# Designing a nanobody against a HigA2-like protein

A glutamate on a helix, flanked by other acidic side chains and a patch of leucines and isoleucine, marks this site on a HigA2-like helix-turn-helix domain-containing protein from unclassified Betaproteobacteria.

Target sequence: MAAKPPSSRLRALLRARITRRIDELHLNRADAAEELGFTASQLTRLRADEDIFSLDRLVEAASAIGLAVRMTATRPYG

Starting nanobody (VHH): DVQLVESGGGLVQPGGSLRLSCAASGRTVSSYAMGWFRQAPGKEREFVVAISRNGITRDAVSLEGRFTISRDNAKNTVYLQINSLRPEDTAVYYCASATRGGGAGIGLPGKYAYWGQGTLVTVSS

Predicted complex (target, then binder):
């Protein structure tokens, strides 16, 4: 099993949340792509859960559609 | 000839509220992302709040939701509602119009092609 990039889980969570936010906003495809700053192809690949976006790109896209992204780091067991 | 004219600034008491207006001409406010920025003396211009063409709003998290943007398409005007005013809100407030309608990069001054001359808000101690 190949090691995943360190941000792989975070990027997957952001892809899912962005997709859900687009649905919540009832944006058609053209408007969604415009709001995110994505091409039509990039929007299709986002909705297909493809791992082609950097963490920085996903954080900016989330912010563009009104999501506040917060990250915490905690020590295990307390 | 795109012009943005802010108004409504002045001297206010801490804890008070103020509504700023930005009347636009030469472009339709509902077709572009519109934003408010501010600049206190000796500080860099900072993002306050913006609204995309589709009505999606974004504010600076550090401002704790005290700033709200709205627009009146019939009057071709955007507004900034400022609540719970604090002395650190003292600044010149600028209205800006983006080159595009979407929300990507809406917090960055470089995305904005047109700027108003600004209106001064002073919060007394």
């Amino acid at each position: 099993m190949a090691a995943k990039p360190p941000s792989s889980r975070l990027r997957a969570l952001l892809r899912a949340r962005i997709t859900r936010r687009i649905d919540e906003l009832h944006l058609n495809r053209a408007d969604a792509a415009e709001e995110l700053g994505f091409t039509a192809s990039q929007l299709t690949r986002l909705r297909a859960d493809e791992d082609i976006f950097s963490l920085d790109r996903l954080v900016e896209a989330a912010s563009a559609i009104g999501l506040a992204v917060r990250m915490t780091a905690t020590r295990p067991y307390g | 000839d795109v012009q943005l004219v802010e108004s409504g600034g002045g001297l206010v008491q801490p804890g008070g509220s103020l509504r700023l207006s930005c009347a636009a001409s030469g472009r339709t406010v509902s077709s572009y992302a519109m934003g408010w920025f501010r600049q206190a003396p000796g500080k860099e211009r900072e993002f306050v709040v913006a609204i995309s063409r589709n009505g999606i709003t974004r504010d600076a998290v550090s401002l704790e939701g005290r700033f709200t943007i709205s627009r009146d398409n019939a009057k071709n005007t955007v507004y900034l509602q400022i609540n719970s005013l604090r002395p650190e809100d003292t600044a010149v407030y600028y209205c800006a119009s983006a080159t595009r309608g979407g929300g990507a990069g809406i917090g960055l001054p470089g995305k904005y092609a047109y700027w108003g001359q600004g209106t001064l808000v002073t919060v007394s101690s």

All structures and binding effects here are computed, so treat them as plausible estimates rather than measurements. Numbering is sequential along each chain, and residues belong to the binder unless marked as the target's.

Initially, target Glu35 hydrogen-bonds with Ser52 and Asn54 of the CDR2 loop and with the backbone of Gly103 and Ala104 in CDR3. Arg53 and Arg58 form salt bridges, while Ile56 rests on the hydrophobic patch. This design is the first running best.

## Trial 1

Problem: What does Arg53→Tyr do in CDR2?

Solution: It is predicted to weaken binding greatly and is dropped. Arg53 forms salt bridges with target Asp31 and Glu34, and the variant has no reliable placement, plausibly because these acids lose their positive partner.

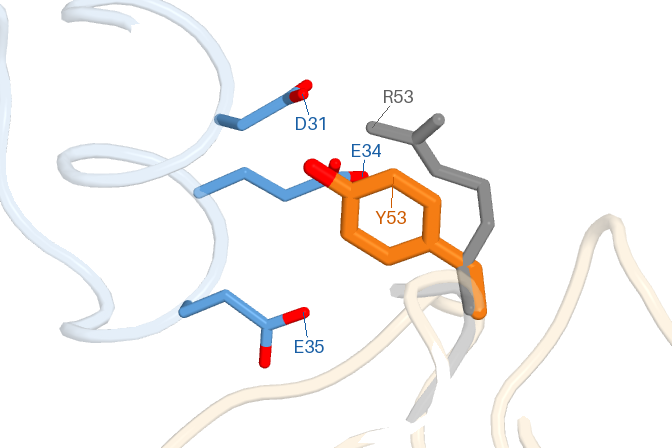
Arg53→Tyr overlaid on the earlier pose, old side chain gray and new orange, with target Asp31, Glu34 and Glu35 in blue. Here and below, any dashes link polar atoms that lie close in one sampled model; a bond that most other predictions lack is treated as absent in the text.

## Trial 2

Problem: How does Arg53→Tyr + Asn54→Lys fare?

Solution: The pair is predicted to strengthen binding and becomes the running best. Tyr53 hydrogen-bonds to target Asp31 and lies against target Glu34 and Glu35. Lys54 trades asparagine's side-chain hydrogen bond to target Glu35 for a salt bridge with target Asp31. Arg100 and the backbone of Gly101 and Gly102 also engage target Glu34.

Only Lys54 distinguishes this from trial 1, suggesting that tyrosine works once its neighbour supplies the positive charge.

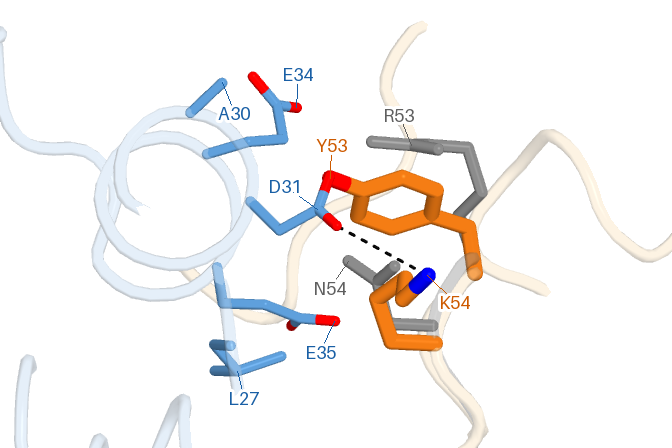
Arg53→Tyr + Asn54→Lys beside target Leu27, Asp31, Glu34 and Glu35.

## Trial 3

Problem: What follows from Tyr53→Val + Arg58→Lys + Arg100→Tyr + Ala104→Val?

Solution: Binding is predicted to weaken sharply, so none is kept. No dependable complex emerges. Losing Tyr53's hydrogen bond to target Asp31 or Arg100's salt bridge to target Glu34 could contribute, but the swaps cannot be separated.

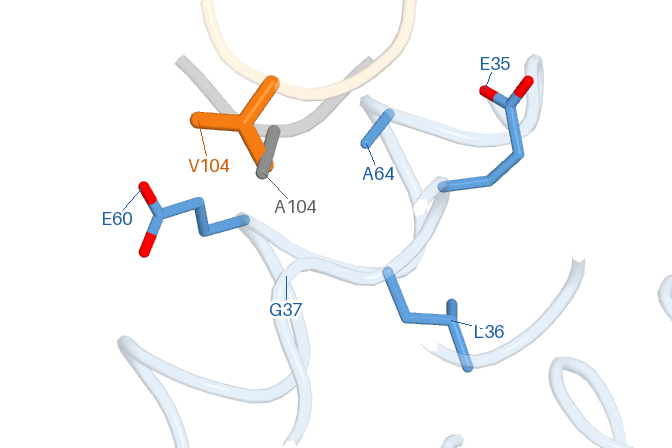
Ala104→Val near target Glu35, Leu36 and Gly37.

## Trial 4

Problem: What about Ala104→Asn alone, in CDR3?

Solution: This is predicted to weaken binding severely, and alanine stays. Ala104 hydrogen-bonds backbone to backbone with target Glu35. The variant's placement is uncertain, perhaps because so close an approach leaves little room for a larger, polar side chain.

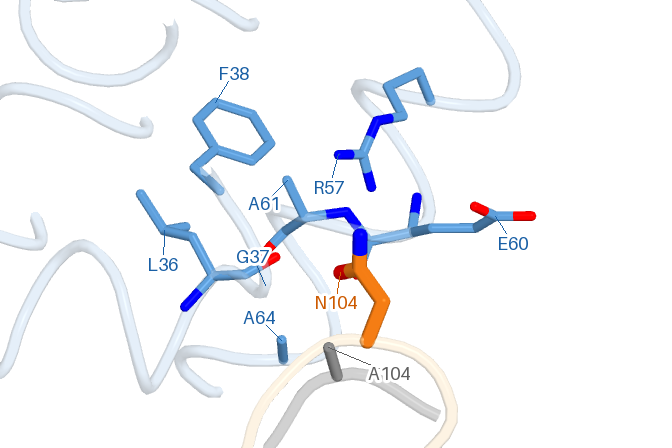
Ala104→Asn overlaid near target Leu36, Gly37, Glu60 and Ala64.

## Trial 5

Problem: How does Arg100→His in CDR3 affect binding?

Solution: It is predicted to weaken binding greatly and is discarded. Shorter and mostly neutral, histidine probably cannot replace arginine's salt bridge to target Glu34, and the nanobody no longer docks convincingly.

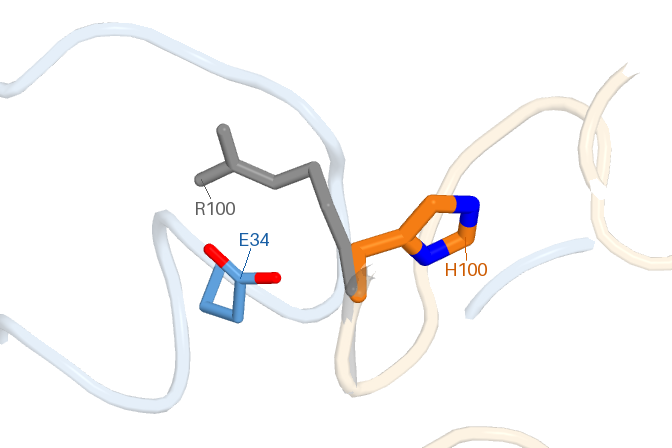
Arg100→His overlaid beside target Glu34.

## Trial 6

Problem: What comes of Tyr53→Arg + Thr99→Gln + Ala104→Gly + Gly107→Asp?

Solution: The set is predicted to weaken binding markedly and is dropped. Thr99 and Gly107 have no stable target contacts to lose. Glycine might loosen the backbone that holds target Glu35, or aspartate might be repelled by the acidic surface, but no trustworthy structure settles the matter.

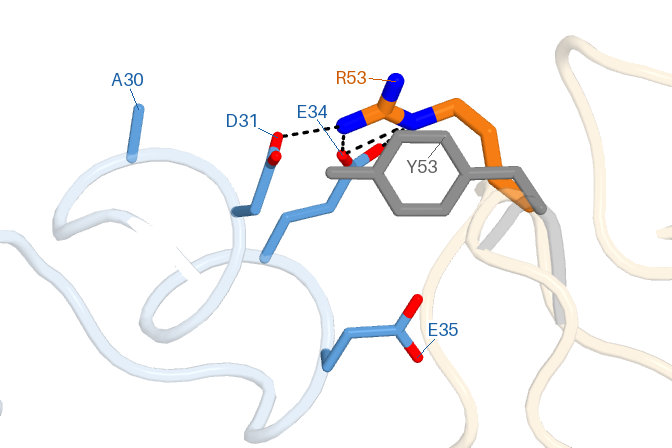
Tyr53→Arg near target Asp31, Glu34 and Glu35.

## Trial 7

Problem: What happens with Gly102→Lys + Ala104→Trp in CDR3?

Solution: Binding is predicted to weaken steeply, so both originals stay. Their backbones bond to target Glu34 and Glu35, respectively. The variant finds no clear position, and added bulk may keep the loop from lying close.

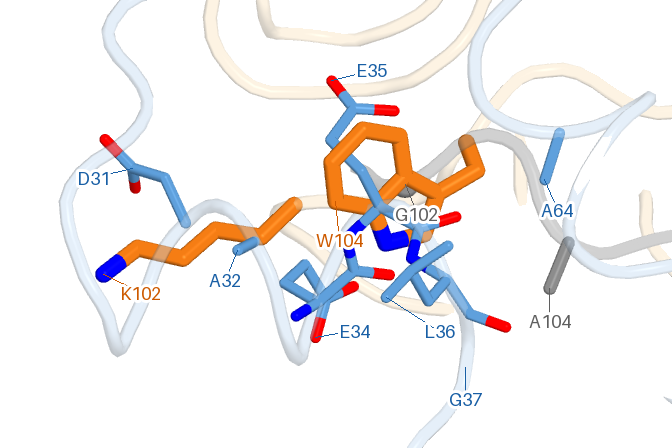
Gly102→Lys + Ala104→Trp overlaid near target Glu34, Glu35 and Leu36.

## Trial 8

Problem: How does Tyr53→Arg + Lys54→Leu + Arg58→Gln + Arg100→Glu compare?

Solution: Predicted binding is about unchanged, and the running best stands. Leu54 still touches target Asp31 and Glu35 but has no charge, while Arg53 bridges to target Asp31 and Glu34. Gln58 keeps the contact with target Ser63. Position 100 and Gly102 both let go of target Glu34. Arg53 plausibly compensates by pairing with both acids.

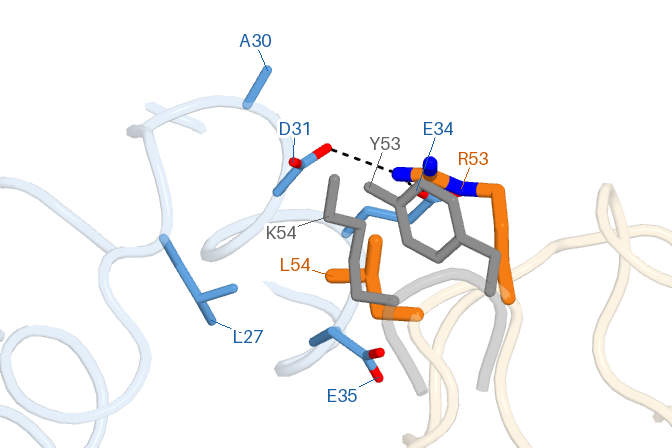
Tyr53→Arg + Lys54→Leu beside target Asp31, Glu34 and Glu35.

## Trial 9

Problem: What is the effect of Lys54→Gly + Gly102→His?

Solution: Together they are predicted to weaken binding greatly, and neither is kept. The arrangement becomes uncertain. Glycine cannot reproduce Lys54's salt bridge to target Asp31, and histidine may disturb Gly102's backbone bond to target Glu34.

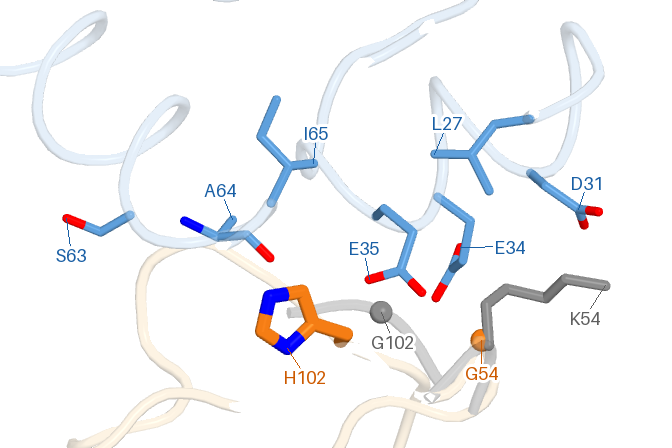
Lys54→Gly + Gly102→His overlaid near target Leu27, Asp31, Glu34 and Glu35.

## Trial 10

Problem: Where does Ser52→Asn + Tyr53→Thr + Arg58→His + Gly103→Lys lead?

Solution: It is predicted to weaken binding severely and is set aside. Ser52 and Gly103 both hydrogen-bond to target Glu35, so enlarging them may disrupt that grip. With several swaps and no credible complex, the cause stays open.

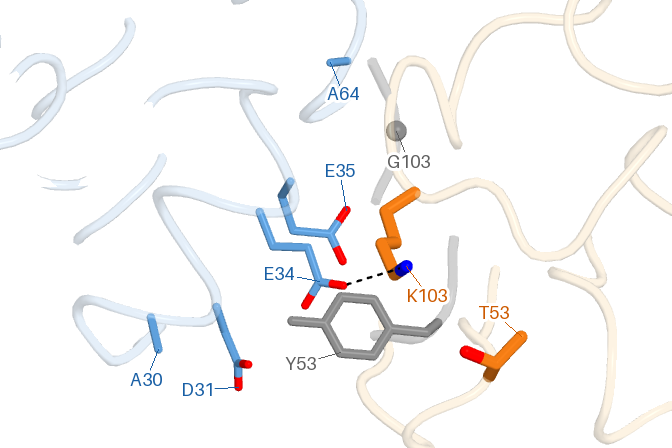
Tyr53→Thr + Gly103→Lys near target Asp31, Glu34 and Glu35.

## Trial 11

Problem: What does Ser52→Arg do in CDR2?

Solution: Binding is predicted to weaken sharply, so serine remains. Its small hydroxyl group bonds to target Glu35. Arginine yields no settled placement, probably being too long for this spot despite its complementary charge.

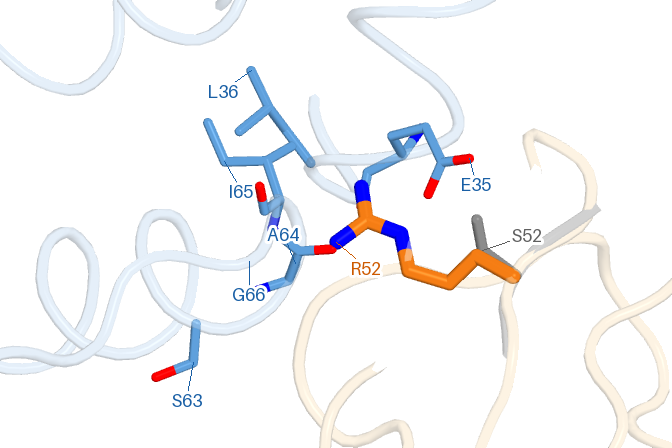
Ser52→Arg overlaid near target Glu35, Ala64 and Ile65.

## Trial 12

Problem: How does Lys54→Arg + Ile56→Arg + Arg58→Ser + Gly102→Lys perform?

Solution: The combination is predicted to weaken binding greatly and is dropped. Ile56 normally nestles against target Leu25, Glu35 and Ile65. Putting charge into this largely hydrophobic contact is one possible reason the variant lacks a reliable fit.

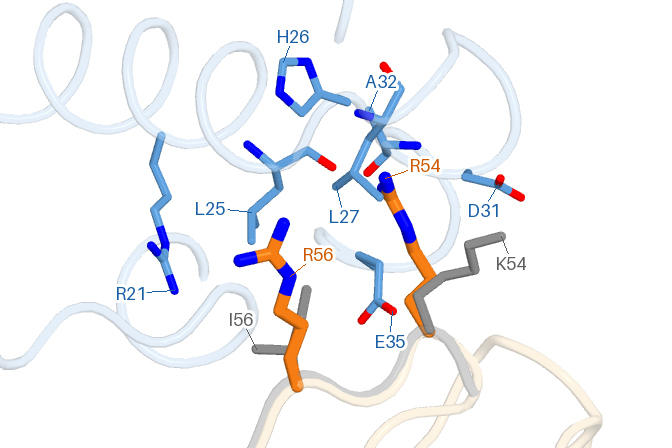
Lys54→Arg + Ile56→Arg overlaid near target Leu25, Leu27, Asp31 and Glu35.

## Trial 13

Problem: What does Gly101→Arg do in CDR3?

Solution: It is predicted to strengthen binding and joins the running best. The backbone hydrogen bond to target Glu34 survives, and the new side chain lies against that glutamate. Added contact and a favorable charge probably help, although Arg101 shows no salt bridge.

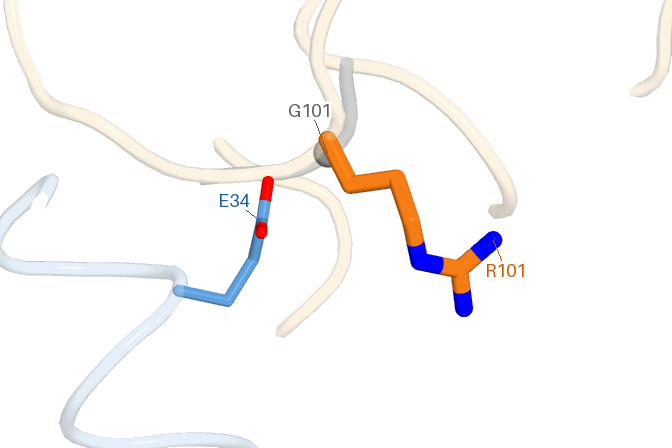
Gly101→Arg beside target Glu34.

## Trial 14

Problem: What follows from Thr99→Val in CDR3?

Solution: Predicted binding stays about level, and the swap is not kept. The side chains are similar in shape, and neither makes lasting contact with the target.

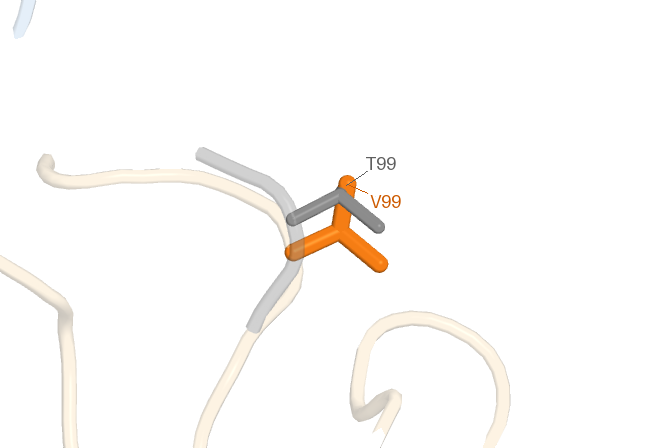
Thr99→Val, with no target residue close enough to draw.

## Trial 15

Problem: How does Arg58→Gln + Thr99→Val + Gly105→Leu + Gly107→Ser fare?

Solution: Binding is predicted to strengthen, and all four swaps carry forward. Gln58 gives up a salt bridge with target Glu60 but stays against target Ser63 and gains a hydrogen bond to its backbone. Leu105 retains the backbone bond to target Glu60 and adds packing there. Val99 and Ser107 have no consistent target contacts. Positions 58 and 105 are thus the likelier contributors, though neither is isolated.

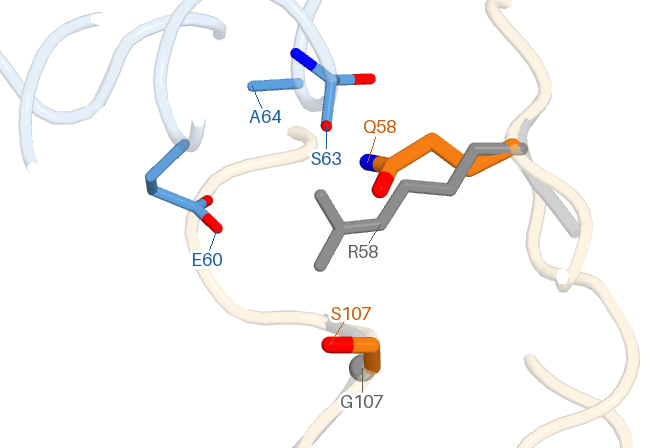
Arg58→Gln + Gly107→Ser with target Glu60, Ser63 and Ala64.

## Trial 16

Problem: What happens with Lys54→Tyr?

Solution: The swap is predicted to weaken binding greatly, so lysine stays. Lys54 lies along target Leu27 and Glu35 and pairs with target Asp31. Tyrosine gives no dependable complex, plausibly because, as in trial 1, neither position 53 nor 54 is positive.

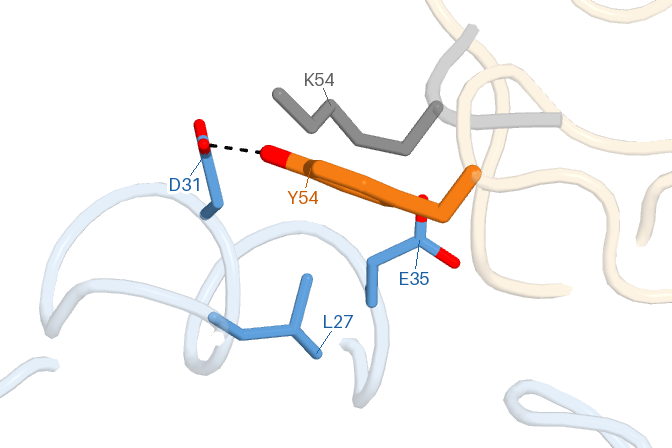
Lys54→Tyr near target Leu27, Asp31 and Glu35.

## Trial 17

Problem: What does Ile56→Arg do by itself?

Solution: It is predicted to weaken binding severely and is discarded. Ile56 now touches target Leu25, Leu27, Glu35 and Ile65. A long, charged side chain probably suits this mostly nonpolar patch poorly, and the variant cannot be placed reliably.

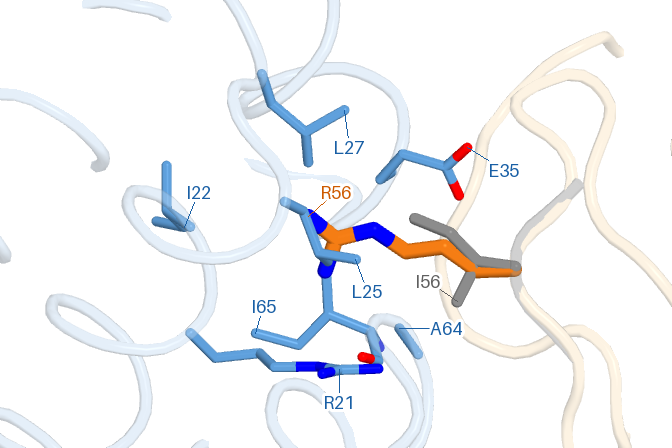
Ile56→Arg overlaid near target Leu25, Leu27 and Ile65.

## Trial 18

Problem: How does Ser52→Arg behave in the current running best?

Solution: Once more, binding is predicted to weaken sharply, and serine stays. Docking is again uncertain, suggesting that the intervening gains cannot replace serine's close hydrogen bond to target Glu35.

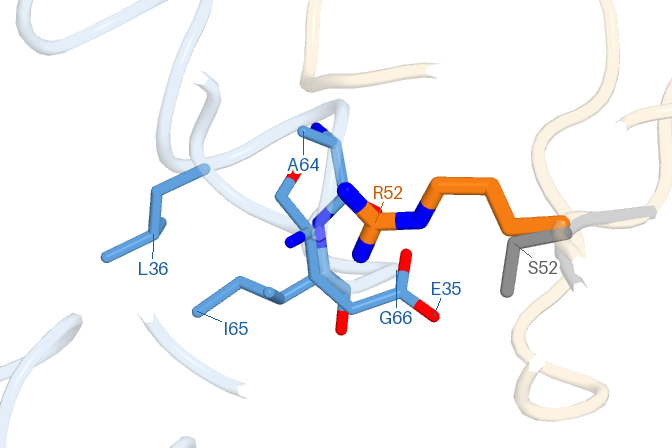
Ser52→Arg overlaid near target Glu35, Leu36 and Ile65.

## Trial 19

Problem: What comes of Tyr53→His + Ile56→Tyr?

Solution: The pair is predicted to weaken binding greatly and is dropped. The nanobody sits differently: His53 hydrogen-bonds to target Glu34, whereas Tyr53 bonds to target Asp31, and Tyr56 loses steady contact with the target. Its ring may not fit the hydrophobic patch, though either swap could cause the shift.

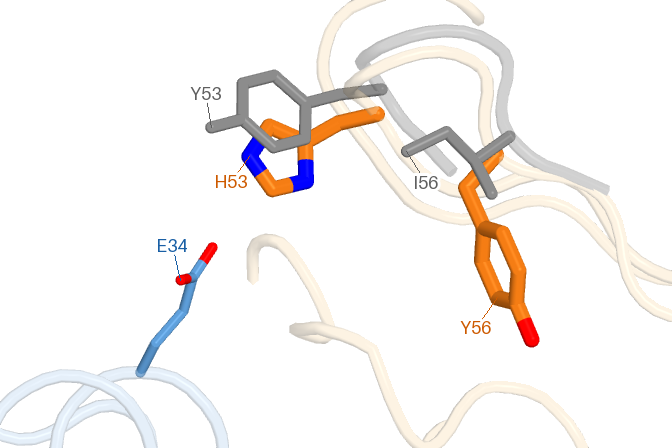
Tyr53→His + Ile56→Tyr with target Glu34, the old binder overlaid on the new pose.

## What this target wants

The overall best design comes from trial 15 and carries Arg53→Tyr + Asn54→Lys + Arg58→Gln + Thr99→Val + Gly101→Arg + Gly105→Leu + Gly107→Ser. Together, these swaps are predicted to strengthen binding greatly over the start.

Final sequence: DVQLVESGGGLVQPGGSLRLSCAASGRTVSSYAMGWFRQAPGKEREFVVAISYKGITQDAVSLEGRFTISRDNAKNTVYLQINSLRPEDTAVYYCASAVRRGGALISLPGKYAYWGQGTLVTVSS

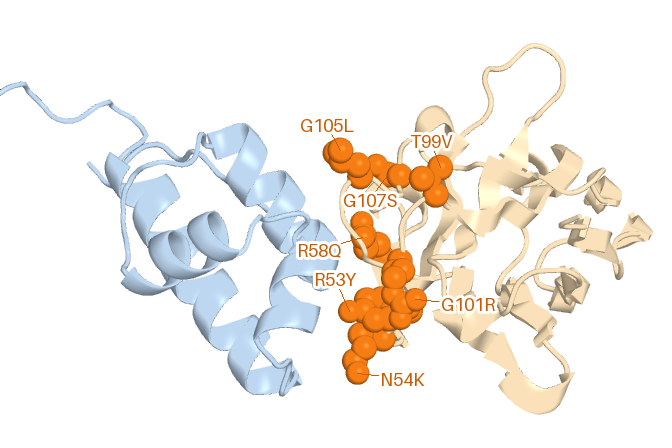
The final complex, target pale blue and binder pale orange, with side chains that differ from the start as orange spheres.

The predictions favor a close hold on target Glu35 by small residues: Ser52 through its hydroxyl, and Gly103 and Ala104 through their backbone. They also favor positive partners for the neighbouring acids, with Lys54 or Arg53 serving target Asp31. When position 53 is tyrosine, Arg100 supplies the salt bridge to target Glu34, supported by Arg101 and the Gly102 backbone.

The patch of target Leu25, Leu27 and Ile65 appears to want an aliphatic side chain such as Ile56. Polar Gln58 and nonpolar Leu105 suit the edge at target Ser63 and Glu60, although their support comes only from combined swaps.

The predictions argue against bulk at 52 or 104, arginine at 56, and leaving both 53 and 54 uncharged. Even on this acidic site, positive charge seems to help only where the side chain fits.